Client: Which surface of the target does this binder cover? The target is small nuclear ribonucleoprotein Sm D2: MSLLNKPKSEMTPEELQKREEEEFNTGPLSVLTQSVKNNTQVLINCRNNKKLLGRVKAFDRHCNMVLENVKEMWTEVPKSGKGKKKSKPVNKDRYISKMFLRGDSVIVVLRNPLIAGK

The starting design is a 70-residue minibinder: SEEEEFLIPFLRNMLEDLDEMLERAKMVGRVTEVLLDKFEGFADVVKEVDSEELKREVRRLAREIRRIQQ

In silico complex, binder last:
Amino acid sequence: MSLLNKPKSEMTPEELQKREEEEFNTGPLSVLTQSVKNNTQVLINCRNNKKLLGRVKAFDRHCNMVLENVKEMWTEVPKSGKGKKKSKPVNKDRYISKMFLRGDSVIVVLRNPLIAGK
Amino acid sequence: SEEEEFLIPFLRNMLEDLDEMLERAKMVGRVTEVLLDKFEGFADVVKEVDSEELKREVRRLAREIRRIQQ
């Protein structure tokens, strides 16, 4: 039975410790746990229309996290001076050795699809 | 800086979580892999911030974890 459904006030210290393990290893946060444990990349869609590909160094239960070796990716529409004609979107990226990401900026976190695709 | 505005409070929140996990580990007599993994991440990030308070907390947590493991 999942300890995540039981009130904490009814738990022994042993049950609380097991609930803690369940929350991080089998719950919604497990993707972040596995990134930290296995040193694997995650893909993060952010609310500012940026995607991040990087390794999770540290995180909390609210999805605030420190990422490392990050490829930040986005799309821009360049201005061609004050011309009337819109330019085609251009894909941009940059590398960030380490960054802090607020959990409220996260839309979704995905495992590296090459690993998960088998 | 924006990093200090958000990163330091994040680390203090992690410290509260780590202390809670550590208290459970003391009561049970067992250090979980979750606790160790999260402590390692916390410690690595603290190395890169200018906070002697947080660096002292890393040393304290390490000492207490070792005491349980012996």

Consultant: Two binder helices and their connecting loop cover the target's acidic helix around Glu20 and Phe24, along with neighboring strands carrying Ala58, Phe59 and Phe100. All structures and binding outcomes here are computed predictions, not measurements.

Client: The first trial is G41F, in binder helix 2, where glycine only grazes target Lys57 and Ala58. What happens?

Consultant: A predicted loss. Phenylalanine reaches target Val36, Lys37 and Phe59, but its rigid, nonpolar ring may suit this strand edge poorly.

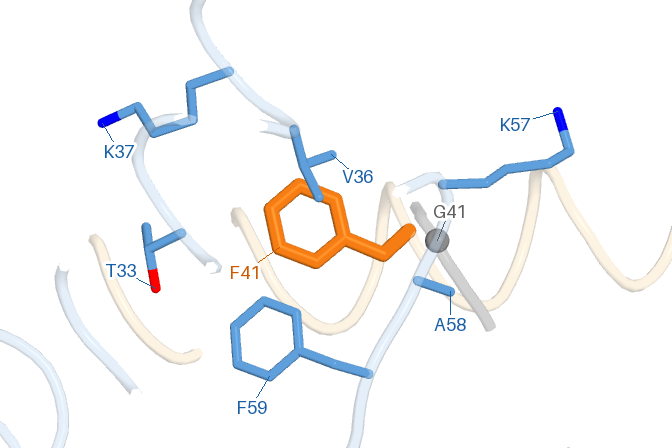
G41F near target Val36, Lys37 and Phe59, with the old residue gray, the new orange and target residues blue. Each close-up shows one of several predicted models, with close polar atoms joined by dashes; some don't hold up in repeat predictions, and the text doesn't count them.

Client: What about V28A+E33K+K38Y? Val28 touches target Pro13, Glu14 and Gln17, Glu33 pairs with target Lys37, and Lys38 meets target Phe24 and hydrogen-bonds to the Phe59 backbone.

Consultant: Predicted binding is about the same, so the starting design stays. The salt bridge, backbone bond and Gln17 contact go, while Tyr38 lies against target Phe24 and Asp60, perhaps compensating.

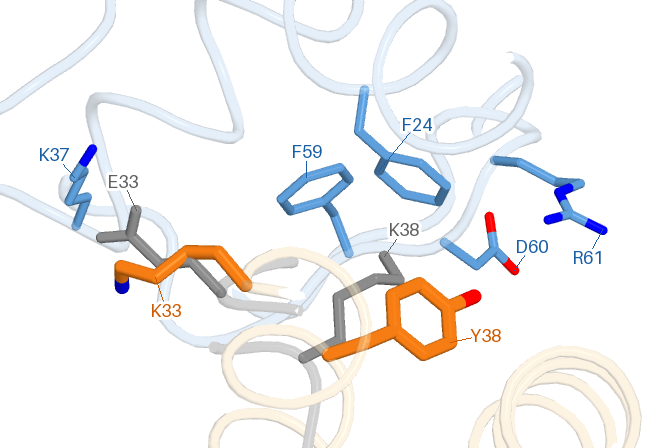
K38Y and E33K near target Phe24, Lys37 and Asp60.

Client: And V28A+T32S+V34A? Besides Val28, this shortens loop residue Thr32, against target Gln17 and Glu21, and helix 2's Val34, against target Glu21 and Phe24.

Consultant: The modelled interaction gets weaker. Ala34 has no lasting contact, and binder Met21 and Lys38 lose target Phe24. Thinner packing is a likely cause, though no single mutation is isolated.

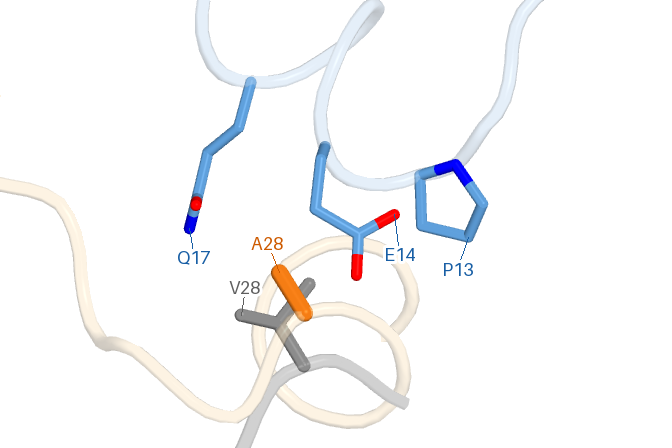
V28A near target Pro13, Glu14 and Gln17.

Client: What does K38R do, replacing the lysine at target Phe24 and Phe59?

Consultant: It brings a predicted gain and becomes the best design so far. Arginine keeps the packing and backbone bond, despite approaching the target's positive Arg61. Its flat, broad end may serve both contacts better.

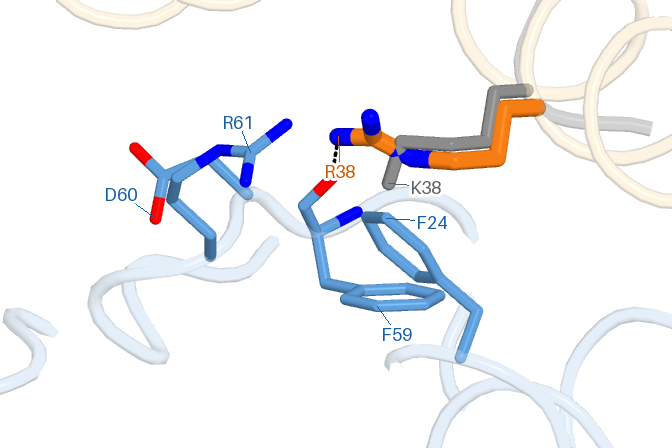
K38R near target Phe24, Phe59 and Arg61.

Client: On that design, E33Y replaces the salt-bridge partner of target Lys37. How does it fare?

Consultant: It is expected to hurt. Tyrosine instead touches target Glu21 and hydrogen-bonds to Asn25, while binder Met21 loses target Phe24. The new contacts apparently fail to offset that rearrangement.

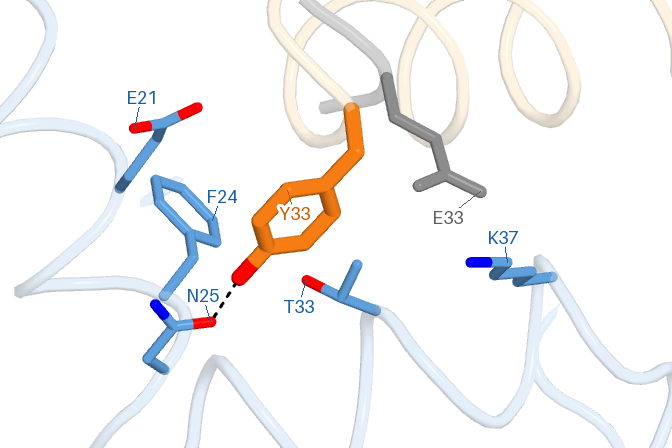
E33Y near target Glu21, Asn25 and Lys37.

Client: And D17H, in helix 1, where aspartate forms a salt bridge with target Arg61?

Consultant: The prediction hardly moves. Histidine hydrogen-bonds to target Glu20 and Arg61 and touches Phe24, which binder Met21 releases. It looks like an even trade, and Asp17 stays.

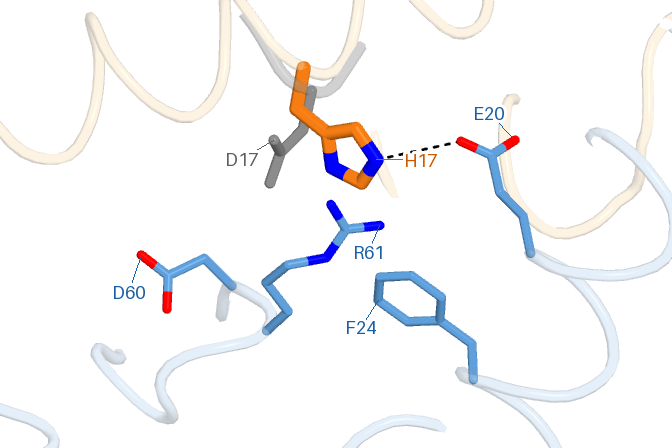
D17H near target Glu20, Phe24 and Arg61.

Client: What of V28Y, at the end of helix 1, where valine rests on target Pro13, Glu14 and Gln17?

Consultant: It is predicted to destabilize the complex. Tyrosine contacts only target Glu14, adding a hydrogen bond there. The ring is probably too bulky to nestle against that helix.

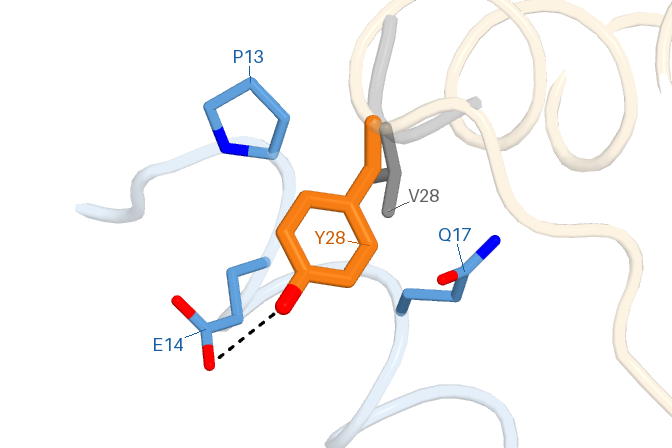
V28Y near target Pro13, Glu14 and Gln17.

Client: D37E lengthens a helix 2 aspartate that touches target Lys37. What follows?

Consultant: No appreciable predicted change, so it is not kept. Glutamate forms a salt bridge with that lysine, but such pairs may add little when water competes for both charges.

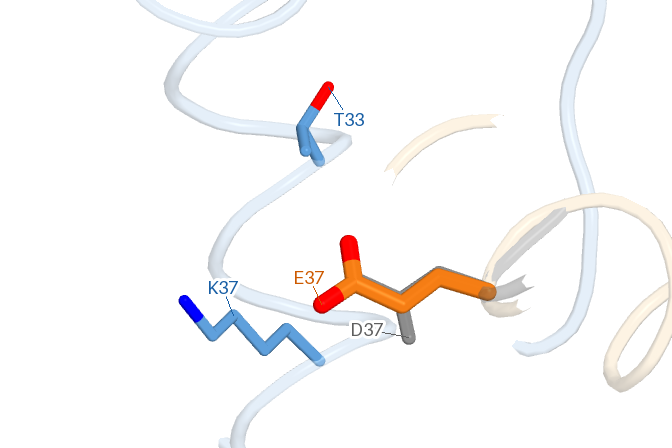
D37E near target Thr33 and Lys37.

Client: How about T32S+V34A+V45L? Thr32 and Val34 cover target Gln17, Glu21 and Phe24, while Val45, in helix 2, touches target Lys57 and Val66.

Consultant: A large predicted loss. Leu45 keeps its partners and Ser32 hydrogen-bonds to target Glu20, but Ala34 swaps its packing for a backbone bond to target Glu21. That glutamate loses its salt bridge with binder Arg30 and sits near binder Glu33, a like charge. Both trials containing T32S+V34A lose, suggesting a sensitive loop region, although Leu45 may contribute.

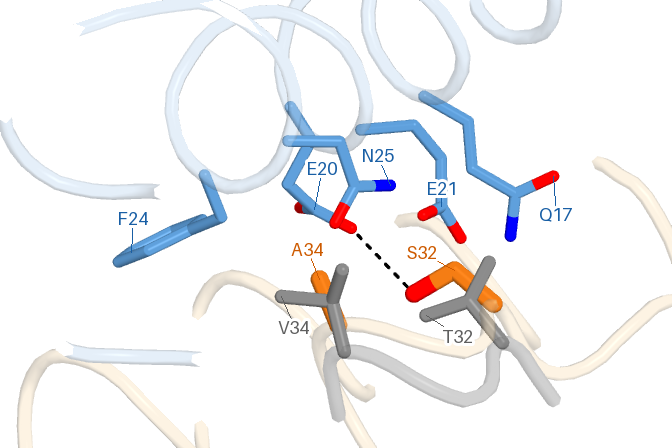
T32S and V34A near target Glu20, Glu21 and Phe24.

Client: V28T puts a hydroxyl where valine meets target Pro13, Glu14 and Gln17. The result?

Consultant: Predicted binding holds level. Threonine keeps those contacts, likely because it resembles valine in shape, and hydrogen-bonds to target Gln17 without evident benefit.

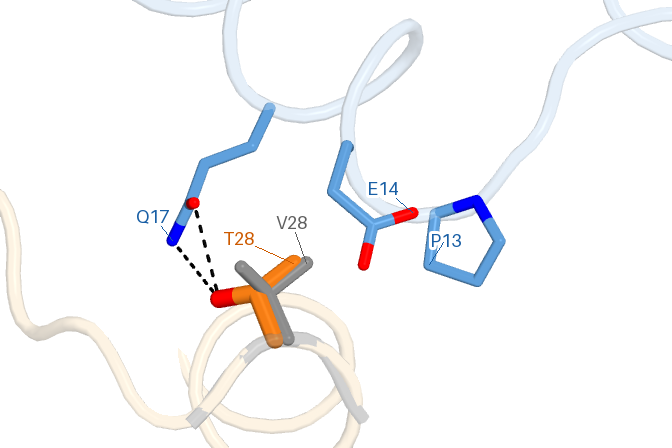
V28T near target Pro13, Glu14 and Gln17.

Client: And P9E+R38E+G41Q? Pro9, in helix 1, has no regular partner, Arg38 holds target Phe24 and Phe59, and Gly41 skims target Lys57 and Ala58.

Consultant: Predicted binding is weaker. Glu9 makes no lasting contact, and Gln41 touches target Val36 and bonds to the Phe59 backbone. Glu38 nearly disengages, perhaps repelled by target Asp60, and binder Met14, Met21 and Val45 lose packing. This trial alone cannot apportion the loss.

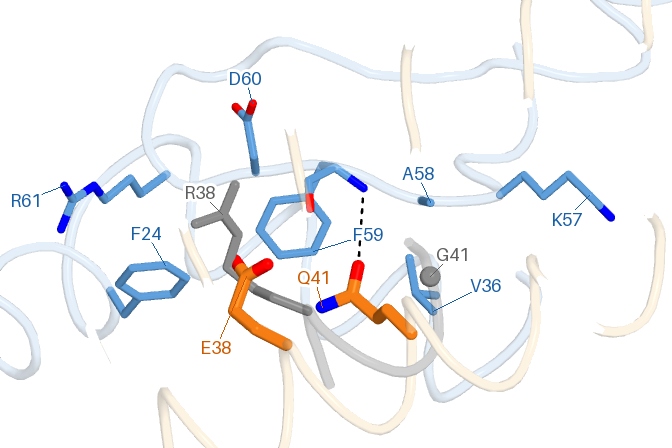
R38E and G41Q near target Phe24, Val36, Phe59 and Asp60.

Client: E48D shortens the helix 2 glutamate bridging target Lys57 and Lys98. Does it matter?

Consultant: The modelled interaction is essentially unchanged. Asp48 keeps target Lys98 while binder Asp44 picks up target Lys57, which probably compensates.

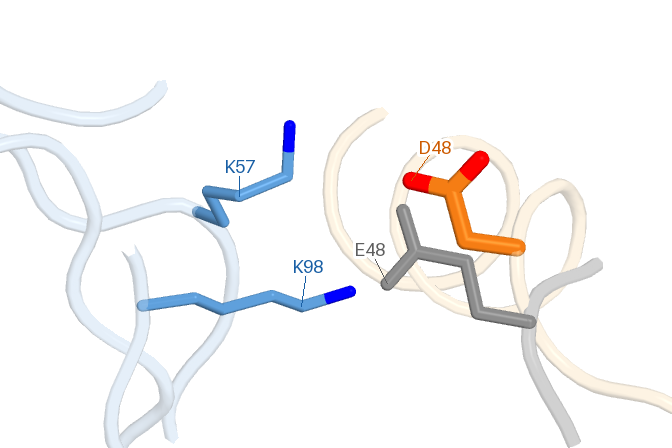
E48D near target Lys57 and Lys98.

Client: What about D17N, removing the charge that pairs with target Arg61?

Consultant: It is predicted to be neutral. Asparagine only brushes target Phe24 and Arg61, so the salt bridge seems dispensable.

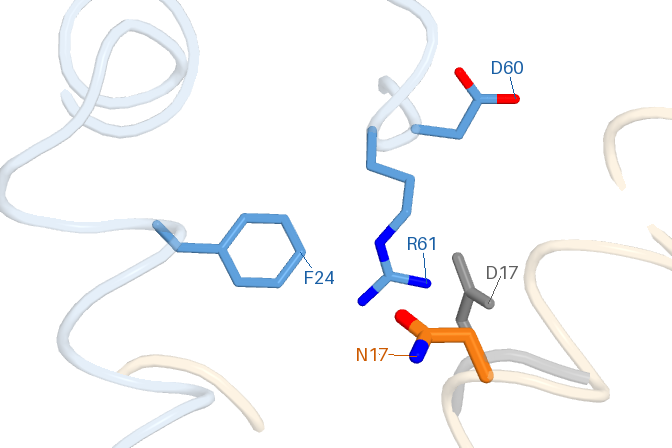
D17N near target Phe24 and Arg61.

Client: And M21Y, where helix 1's methionine lies across target Glu20 and Phe24?

Consultant: That is expected to hurt. Tyrosine retains target Glu20 but loses Phe24. A flexible chain may fit better, though D17H loses the same contact without penalty, so the explanation is incomplete.

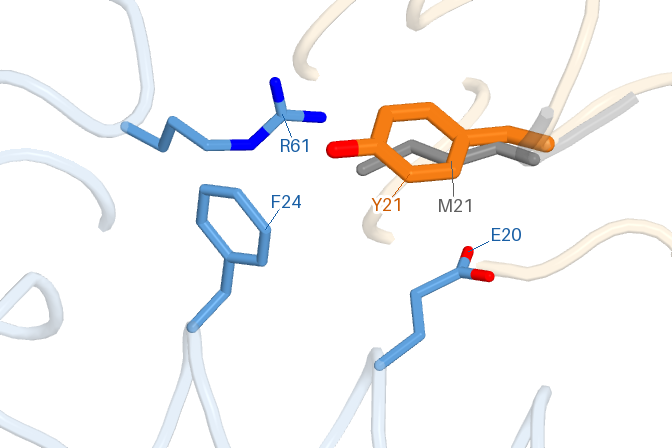
M21Y near target Glu20 and Phe24.

Client: V28N sets an amide in valine's place against target Pro13, Glu14 and Gln17. What is predicted?

Consultant: Little difference, so the best design so far still carries only K38R. Asparagine hydrogen-bonds to target Gln17 and the Pro13 backbone, perhaps just repaying the cost of shedding water.

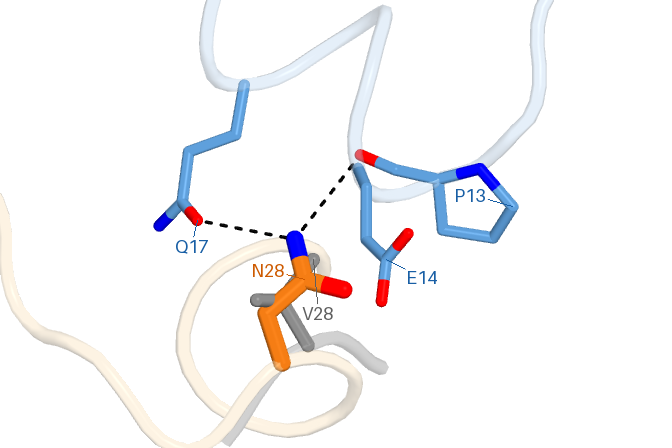
V28N near target Pro13, Glu14 and Gln17.

Client: What does G41Q do alone, given glycine's faint contact with target Lys57 and Ala58?

Consultant: Predicted binding is much stronger, and the mutation is kept. Glutamine lies against target Val36, Ala58 and Phe59 and hydrogen-bonds to the Phe59 backbone, while binder Asp37 gains a salt bridge with target Lys37. Unlike phenylalanine, it seems to fill the gap while satisfying a backbone polar group. The earlier combined loss therefore points to R38E or P9E, more plausibly R38E.

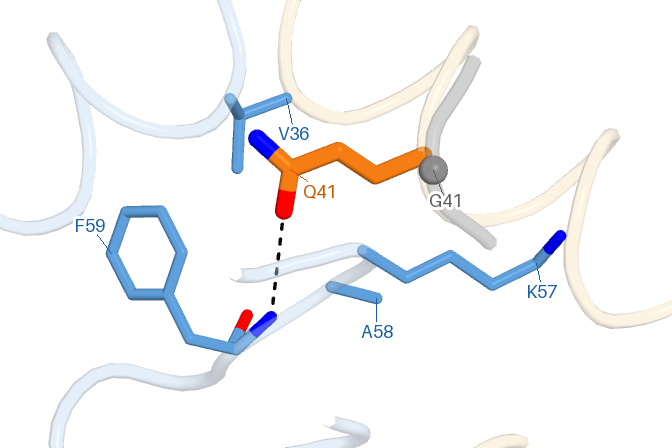
G41Q near target Val36, Ala58 and Phe59.

Client: How does D17T+M27Q+V28A fare on top of that? In helix 1, Asp17 pairs with target Arg61, Met27 touches target Pro13, and Val28 spans target Pro13, Glu14 and Gln17.

Consultant: It is predicted to stabilize the complex and is carried forward. Thr17 rests on target Phe24 and Arg61, Gln27 keeps target Pro13, and Ala28 keeps only target Glu14. Binder Asn13 now hydrogen-bonds to target Asp60, and binder Glu20 pairs with target Arg61. These additions may explain the gain, but the credit belongs to the set.

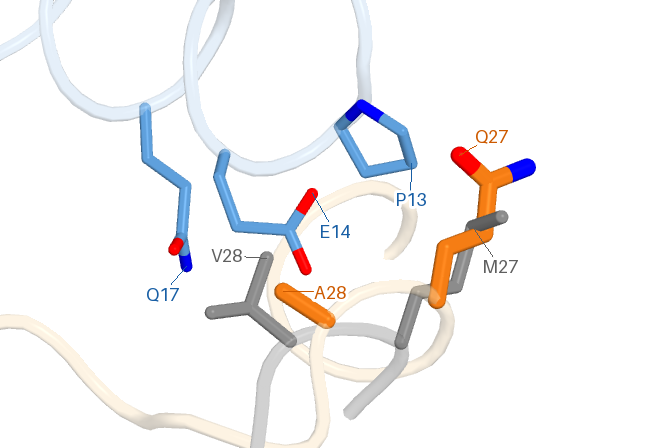
V28A and M27Q near target Pro13, Glu14 and Gln17.

Client: And F10V+Q27K+V34M? Phe10, in helix 1, covers target Ala58, Phe59, Asp60, Asn64 and Val66. Gln27 meets target Pro13, and Val34 meets target Glu21 and Phe24.

Consultant: The modelled interaction gets weaker. Lys27 and Met34 keep their partners. Val10 reaches target Phe100 but gives up Asp60, Asn64 and Val66, and binder Phe6 loses target Asn64, Met65 and Leu101. Removing the ring is a plausible cause, though not an isolated one.

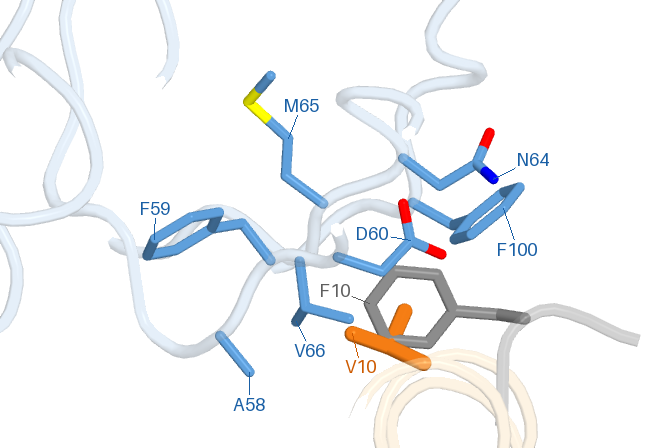
F10V near target Ala58, Phe59, Val66 and Phe100.

Client: Which design is best overall?

Consultant: The one with D17T+M27Q+V28A+K38R+G41Q, which has a confidently modelled interface and far stronger predicted binding than the start: SEEEEFLIPFLRNMLETLDEMLERAKQAGRVTEVLLDRFEQFADVVKEVDSEELKREVRRLAREIRRIQQ

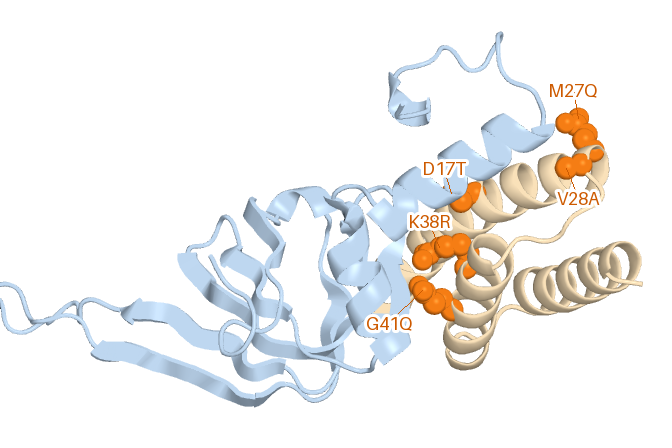
The final complex, with the target pale blue, the binder pale orange and side chains changed from the start as orange spheres.

Client: So what does this target want from a binder?

Consultant: The predictions favor long, hydrogen-bonding side chains that also pack: glutamine at binder position 41 and arginine at 38, both reaching the target's Phe59 backbone. They also favor keeping the binder's aromatic Phe6 and Phe10 over the strands, hydrophobic Met21 and Val34 around target Phe24, and Thr32 in the loop, though much of that evidence comes from combined mutations.

Binder position 28 tolerates small side chains, 17 accepts several polar ones, and 48 takes either acid. The predictions disfavor tyrosine at 21, 28 or 33, phenylalanine at 41, shrinking 32 and 34 together, and probably a negative charge at 38. An extra hydrogen bond or salt bridge at the rim is expected to add little by itself.